Interviewer: The target is a SpoU-type tRNA/rRNA methyltransferase domain-containing protein from Myxococcota.

Target sequence: MLELPIHRSLRFVLSSPHYPENVGAICRAMKTMGFSRLGIVRPSRLAMPSHPMAVKMAVKSWDVLEAAEIYDNIHEAIVGSDFVIGSTARRGVSGVLHPRPLAEKAVAWAAQGKRVSFLFGNEKSGLTSEELGLCDFIVRVPIAADQPSLNLAQAVQILTYELFSCALEQRAKTQG

Starting nanobody: EVQLVESGGGLVQAGGSLRLSCVASGIGANLDLMAWYRQPPGNERDWVATIVEDRTYYADSVKGRFTVSRDNAKNTLYLQMNSLEPEDTATYYCWDVNREIWGQGTLVTVSS

Here is the predicted structure of the unmutated complex.
Amino acid sequence: MLELPIHRSLRFVLSSPHYPENVGAICRAMKTMGFSRLGIVRPSRLAMPSHPMAVKMAVKSWDVLEAAEIYDNIHEAIVGSDFVIGSTARRGVSGVLHPRPLAEKAVAWAAQGKRVSFLFGNEKSGLTSEELGLCDFIVRVPIAADQPSLNLAQAVQILTYELFSCALEQRAKTQG
Amino acid sequence: EVQLVESGGGLVQAGGSLRLSCVASGIGANLDLMAWYRQPPGNERDWVATIVEDRTYYADSVKGRFTVSRDNAKNTLYLQMNSLEPEDTATYYCWDVNREIWGQGTLVTVSS
């Protein structure tokens, strides 16, 4: 398994997920891009990592699912982070970054040994204004349509891909 | 078609043990991803345990007391239940998670 500084330094935090299928699909999305550090804040009873539907969706990524840490609140989940990045689908938020410029920052921070937490809100409401207020940076995945919005696991897949792709490019520059 | 048949339920005193079996049969039957649920009298089905490959997962209420296992050669899923308590009284069902197929259930009654 290829391991880069981003894989040690970055973790992903789900705030109050509602659906076990998304928790499992996120584990798979993370693992395909080499990430393994998942935190979950106040999952619903149905969205616990042990739920059979989460296990079903986490195909060959059960180690990510099993290692997931459960927190009572968002502040516990971000303890020790040097940077906190929030994901939002909301179009009216000023100062948001697109995935690639954000990934470039995160790759550079990881190379410096900085710890970075990416926060994702629940399927129905996203991150709250309070949760967004904890973030140093906000990222939004641009989409062409007003509807449908990205599914939570799809958003994680896109961001983990941009992080990994950016890290591979940076590695190629420093080795070539 | 795939069928699941549970067995091994019965009456047991508190502190006792039972082993439940769930036999999968039919073309394409396998135990790749299986779960046990239970339905206490007058209540909804509650998740108990899940098994996939060499991994097992348990509800907090049964951890340390129940063990899920399987024998792929016999297409049989097992639930070993130890240190049974009256609140474990329920109809126990096996569930093929991928095929979304339930067995018919086996009743476990734990007397005080």
């Amino acid at each position: 398994m290829l391991e880069l500084p981003i894989h040690r330094s970055l973790r992903f935090v789900l705030s109050s997920p509602h659906y076990p299928e998304n928790v499992g699909a996120i584990c798979r999305a993370m693992k395909t891009m080499g990430f393994s550090r998942l935190g979950i804040v106040r999952p619903s009873r149905l969205a616990m990592p042990s739920h059979p539907m989460a296990v079903k969706m986490a195909v060959k990524s059960w180690d990510v699912l099993e290692a997931a840490e459960i927190y009572d609140n968002i502040h516990e989940a971000i303890v020790g982070s040097d940077f906190v990045i929030g994901s939002t689908a909301r179009r009216g938020v000023s100062g948001v970054l697109h995935p690639r410029p954000l990934a470039e920052k995160a790759v550079a921070w990881a190379a410096q040994g900085k710890r970075v937490s990416f926060l994702f809100g629940n399927e129905k409401s996203g991150l709250t204004s309070e949760e967004l207020g904890l973030c140093d940076f906000i990222v939004r995945v641009p989409i062409a349509a007003d509807q449908p919005s990205l599914n939570l696991a799809q958003a994680v897949q896109i961001l983990t891909y941009e992080l990994f792709s950016c890290a591979l490019e940076q590695r190629a520059k420093t080795q070539g | 078609e795939v069928q699941l048949v549970e067995s091994g339920g019965g009456l047991v005193q508190a502190g006792g043990s039972l082993r439940l079996s769930c036999v999968a049969s039919g073309i394409g039957a396998n135990l790749d991803l299986m779960a046990w649920y239970r339905q206490p009298p007058g209540n909804e089905r509650d998740w108990v345990a899940t098994i996939v490959e060499d991994r097992t997962y348990y509800a907090d209420s049964v951890k340390g007391r129940f063990t899920v296992s399987r024998d792929n050669a016999k297409n049989t899923l097992y639930l070993q239940m130890n240190s049974l308590e009256p609140e474990d009284t329920a109809t126990y069902y096996c569930w093929d998670v991928n095929r979304e197929i339930w067995g018919q259930g086996t009743l476990v009654t734990v007397s005080s």

Designer: Every structure and every effect on binding here is computed rather than measured.

Interviewer: Numbering sequentially along each chain, what does phenylalanine in place of the binder's Tyr57 do?

Designer: It is predicted to weaken binding relative to the starting design, our reference. In CDR2, Tyr57 rests against the target's Val55 and Glu66 and hydrogen-bonds to Glu66. Phenylalanine keeps the ring but lacks the hydroxyl, which may matter in these surroundings. The mutant has no reliable pose to confirm that.

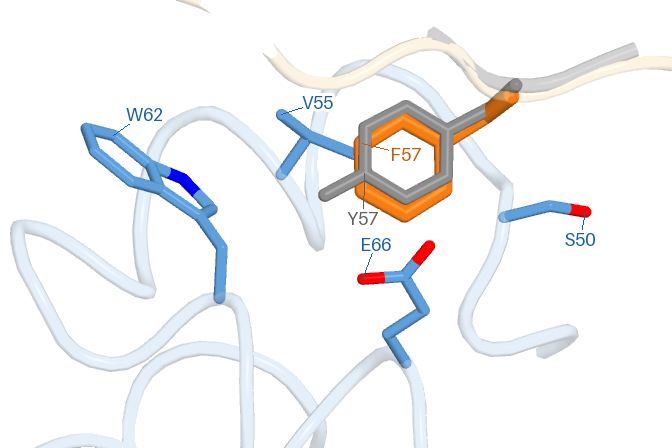
Phenylalanine in place of Tyr57, with the old side chain gray, the new one orange, and target Ser50, Val55, Trp62 and Glu66 blue. The close-ups each come from a single predicted structure, whose polar contacts are dashed; a bond that most other predictions lack is treated as absent in the text.

Interviewer: And that same change with glutamate in place of Ala35?

Designer: The pair is expected to hurt badly. Ala35, in CDR1, only grazes the target's Pro52. This mutant fares worse than Phe57 alone, suggesting that a larger, charged side chain fits poorly beside that nonpolar ring.

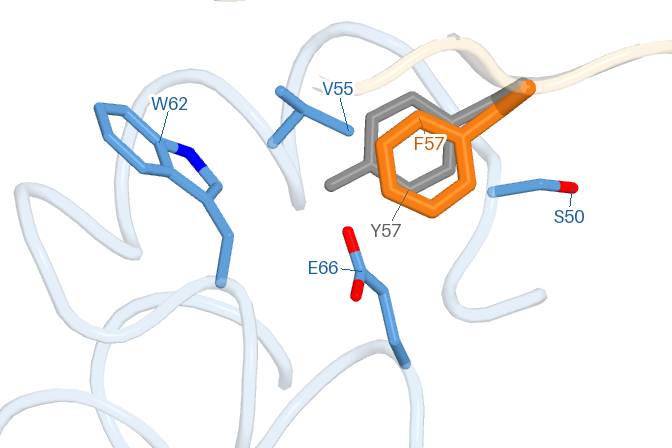
Phenylalanine in place of Tyr57, laid onto the earlier pose near target Val55, Trp62 and Glu66.

Interviewer: What about aspartate in place of Arg55, with alanine in place of Asn98?

Designer: That is predicted to destabilize the complex greatly. Arg55, in CDR2, lies against the target's Trp62 and forms a salt bridge with its Glu66, while Asn98, in CDR3, hardly reaches its Lys56. Aspartate could repel Glu66, though either change may be responsible.

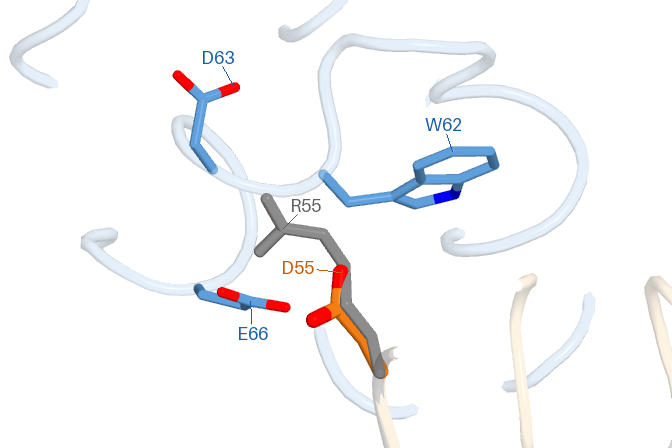
Aspartate in place of Arg55, laid onto the earlier pose near target Trp62, Asp63 and Glu66.

Interviewer: Glutamine in place of Leu33, and serine in place of Arg55?

Designer: Binding is predicted to weaken sharply. Leu33, in CDR1, leans on the target's Lys56. Glutamine makes that spot more polar, and serine is probably too short to cover the target's Trp62 as arginine does. The two effects can't be separated.

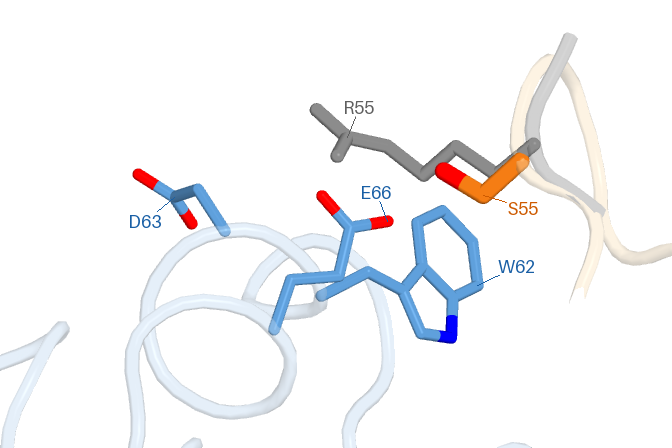
Serine in place of Arg55, laid onto the earlier pose beside target Trp62, Asp63 and Glu66.

Interviewer: How does proline in place of Thr50 fare?

Designer: It is expected to hurt a great deal. This CDR2 threonine only brushes the target's Ser50, Pro52 and Val55. Proline removes a hydroxyl and restricts the backbone, but with no dependable pose, the contacts don't explain the loss.

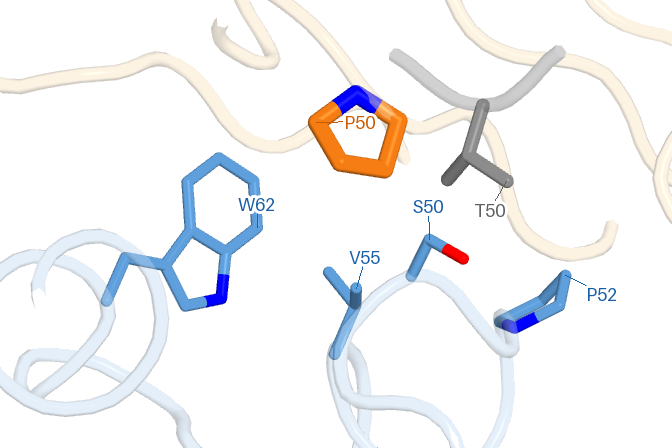
Proline in place of Thr50, with target Ser50, Pro52, Val55 and Trp62.

Interviewer: Histidine in place of Arg55, together with aspartate in place of Asn98?

Designer: They are predicted to weaken binding severely. Histidine is shorter and mostly neutral, so it probably gives up the salt bridge to the target's Glu66 without enough packing in return. The new charge at position 98 may also contribute.

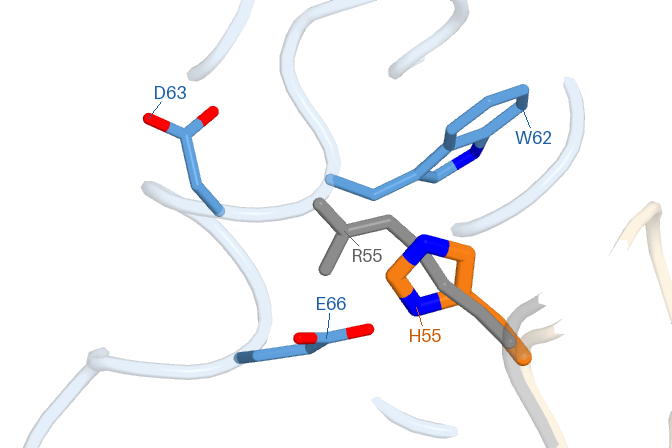
Histidine in place of Arg55, near target Trp62, Asp63 and Glu66.

Interviewer: Suppose proline in place of Thr50 comes with methionine in place of Val97.

Designer: That is predicted to stabilize the complex, and this mutant becomes the reference. Pro50 now sits against the target's Pro52 and Val55, a nonpolar patch suited to its ring. In CDR3, Val97 touched the target's Pro52 and Lys56; methionine keeps the Pro52 contact and makes a backbone hydrogen bond with Lys56. Elsewhere, the binder's Asp46 gains a salt bridge to target Arg45, its Trp47 meets target His51, and its Tyr57 meets target Ser50. Since proline alone hurts, methionine appears to make the difference, perhaps by settling the interface, though it is untested without proline.

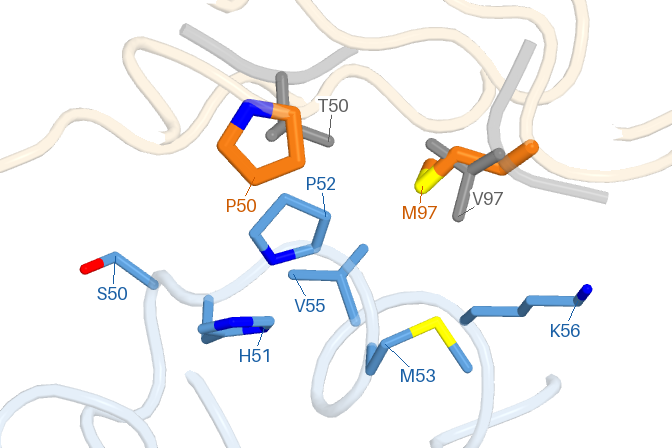
Methionine in place of Val97 and proline in place of Thr50, with target Pro52, Val55 and Lys56.

Interviewer: From there, what about isoleucine in place of Gly28, and threonine back in place of Pro50?

Designer: The combination is expected to hurt considerably. The reversal probably loosens the fit against the target's Pro52 and Val55. Gly28 has no lasting target contact, but a branched side chain there could reshape CDR1, so the blame is uncertain.

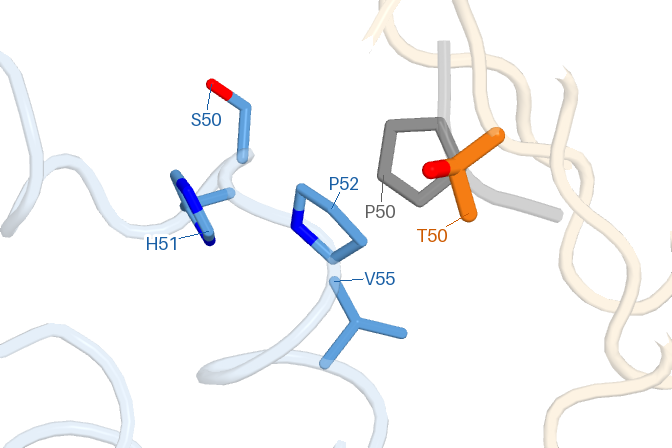
Threonine in place of Pro50, with target Ser50, His51, Pro52 and Val55.

Interviewer: Glutamate in place of Arg55, plus phenylalanine in place of Tyr57?

Designer: Predicted binding is much weaker. Both original residues make polar bonds to the target's Glu66, and neither replacement can keep them. Glutamate also brings negative charge toward an acidic stretch of helix, which plausibly adds repulsion.

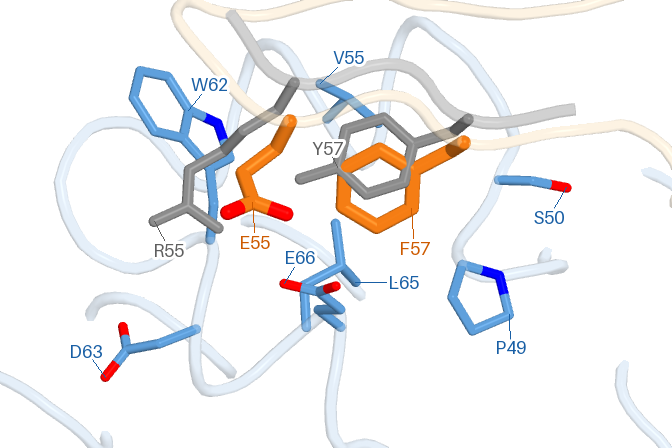
Phenylalanine in place of Tyr57 and glutamate in place of Arg55, near target Trp62, Asp63, Leu65 and Glu66.

Interviewer: What does serine in place of Arg55 do by itself?

Designer: It is predicted to destabilize the complex. Arginine's contacts with the target's Trp62 and Glu66 vanish, serine finds no steady partner, and the binder shifts. Its Trp47 moves from target His51 and Pro52 to Val55 and Glu66, its Tyr37 hydrogen-bonds to the backbone of target Ser50, and its Asp46 loses target Arg45. Position 55 therefore seems to help anchor the pose.

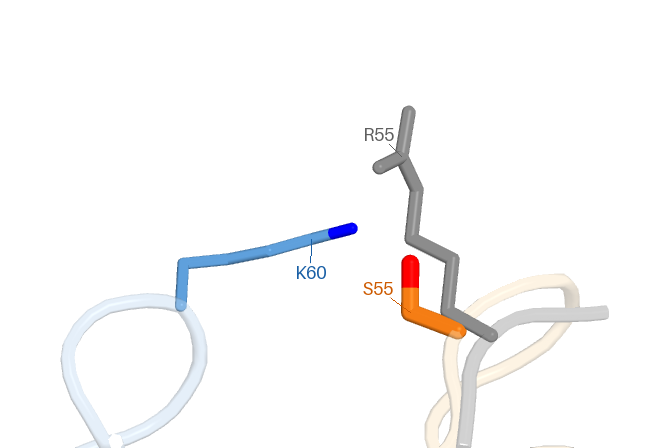
Serine in place of Arg55, with the old binder laid onto the new pose and target Lys60 drawn.

Interviewer: And methionine in place of Ala59?

Designer: That change is expected to hurt. At this CDR2 position, both side chains merely skim the target's Arg45, so the contacts offer no explanation.

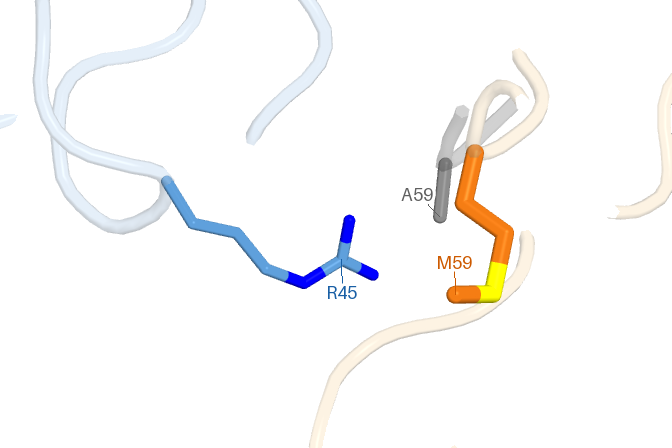
Methionine in place of Ala59, beside target Arg45.

Interviewer: Leucine in place of Glu53, with arginine in place of Asn98?

Designer: Together they are predicted to weaken binding greatly. Glu53, in CDR2, rests on the target's Trp62, and Asn98 lies at the fringe of its Lys56. Arginine might repel that lysine, or leucine might fit poorly; no trustworthy pose settles it.

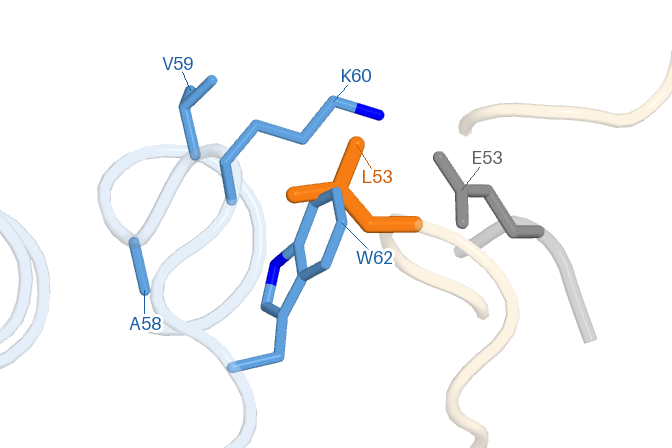
Leucine in place of Glu53, laid onto the earlier pose near target Val59, Lys60 and Trp62.

Interviewer: How about threonine in place of Tyr57, and aspartate in place of Glu100?

Designer: This mutant is predicted to be far less stable as a complex. Threonine probably can't span the target's Ser50, Val55 and Glu66 as the aromatic ring does. Glu100, in CDR3, has only a glancing contact with target Lys56 in the reference, and aspartate has less reach still.

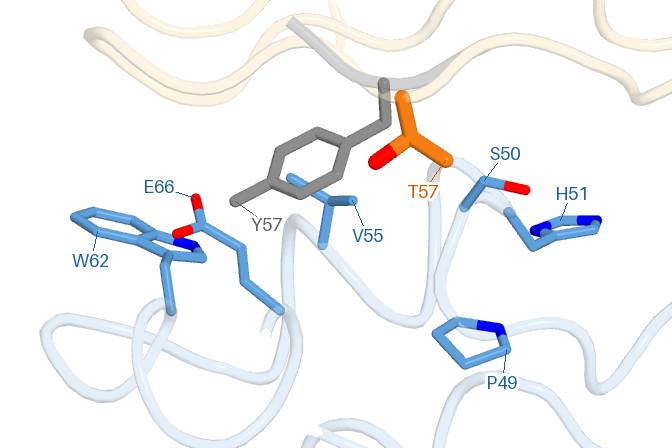
Threonine in place of Tyr57, laid onto the earlier pose near target Ser50, Val55 and Glu66.

Interviewer: Phenylalanine in place of Asn98, on its own?

Designer: It is expected to hurt severely. Asparagine's faint contact with the target's Lys56 doesn't account for that. Perhaps it supports the shape of CDR3, in which case it could also matter in the earlier pairs that replace it.

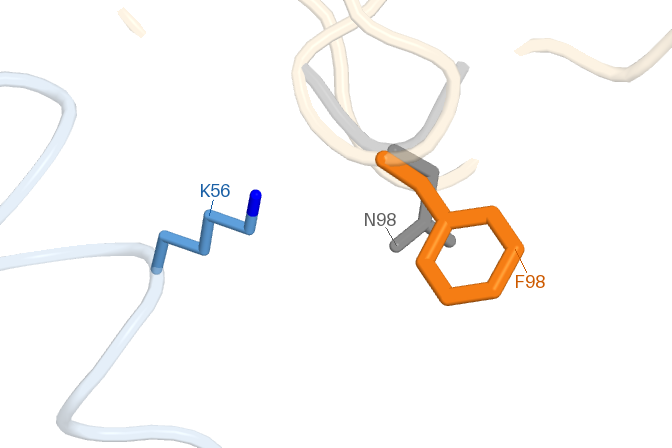
Phenylalanine in place of Asn98, beside target Lys56.

Interviewer: What happens with phenylalanine in place of both Arg55 and Tyr57?

Designer: That is predicted to strengthen binding greatly, and both changes enter the reference. Phe55 keeps contact with the target's Trp62 and Glu66 and adds Asp63. Phe57 keeps the target's Ser50, Val55 and Glu66 and adds Leu65. The binder's Trp47 also gains hydrogen bonds to target Ser50, including its backbone.

The salt bridge and hydrogen bond to Glu66 are gone, so broader packing over the helix apparently outweighs them. Even acidic side chains offer carbon atoms for a ring to lie on. Phe57 alone hurts in the starting design and Phe55 is untested alone, so the credit belongs to the pair in this setting.

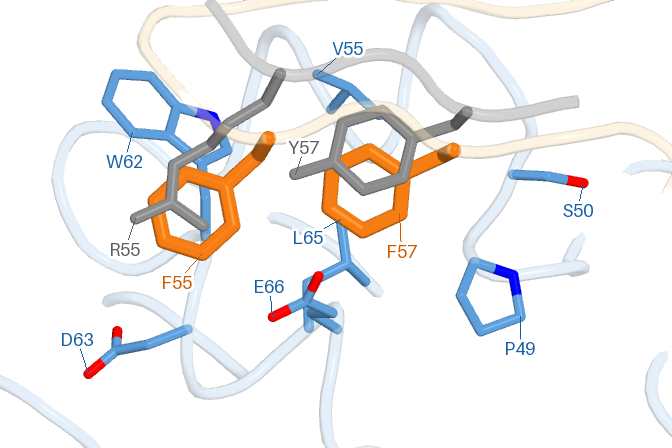
Phenylalanine in place of Tyr57 and Arg55, with target Val55, Trp62, Asp63, Leu65 and Glu66.

Interviewer: And threonine in place of Val52?

Designer: It is expected to help, and the reference takes it on. In CDR2, valine touched the target's Val55 and Trp62, whereas threonine touches only Trp62. The binder's Glu53 also loses its contact with Trp62 and a salt bridge to target Lys60. Threonine is similar in shape and more polar, but these lost contacts don't explain the gain.

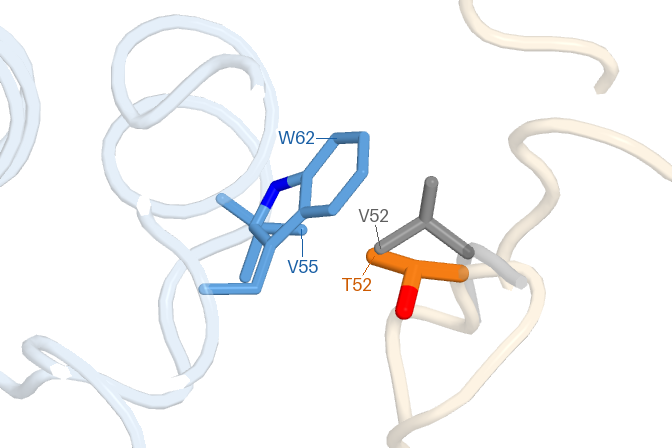
Threonine in place of Val52, with target Val55 and Trp62.

Interviewer: Phenylalanine in place of Leu33, with threonine in place of Pro50?

Designer: They are predicted to destabilize the complex substantially. Leu33 fits against the target's Lys56 and Trp62, where a rigid ring may be too bulky. Threonine probably sacrifices proline's fit against target Ser50, Pro52 and Val55. Neither change is isolated here.

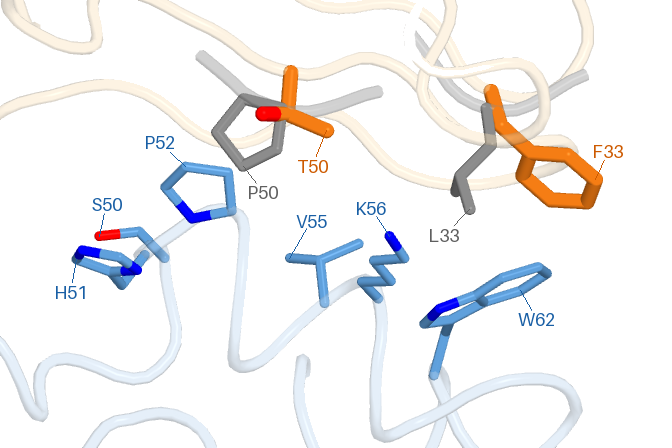
Threonine in place of Pro50 and phenylalanine in place of Leu33, near target Pro52, Val55, Lys56 and Trp62.

Interviewer: Which design comes out best overall?

Designer: The one carrying Pro50, Thr52, Phe55, Phe57 and Met97. It is predicted to bind far better than the start, with a confidently modelled interface.

Its sequence: EVQLVESGGGLVQAGGSLRLSCVASGIGANLDLMAWYRQPPGNERDWVAPITEDFTFYADSVKGRFTVSRDNAKNTLYLQMNSLEPEDTATYYCWDMNREIWGQGTLVTVSS

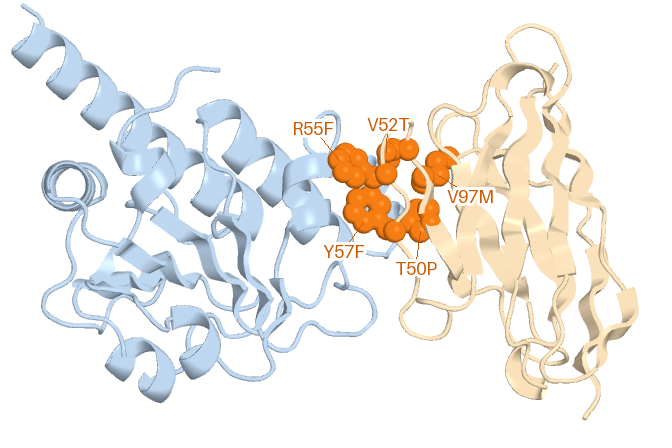
The whole final complex, with the target pale blue, the binder pale orange and side chains that differ from the start as orange spheres.

Interviewer: So what does this target want from a binder?

Designer: The predictions favor nonpolar cover for two neighbouring patches. Phenylalanines at binder positions 55 and 57 lie together over the target's helix from Trp62 to Glu66. Pro50 and Met97, also favored as a pair, join the framework's Tyr37 and Trp47 around the target's Pro52. Leucine at 33 and a small threonine at 52 meet target Trp62. Polar bonds complete the interface, from the binder's Asp46 to target Arg45, Trp47 to target Ser50, and Glu100 to target Lys56.

They disfavor serine at binder position 55, methionine at 59 and phenylalanine at 98. With less certainty, because the changes come in pairs, they also argue against acids at 35 or 55, histidine at 55, losing the ring at 57, replacing Leu33 and undoing Pro50. A change predicted to hurt alone can still belong in a favored combination, so each is best judged with its neighbours.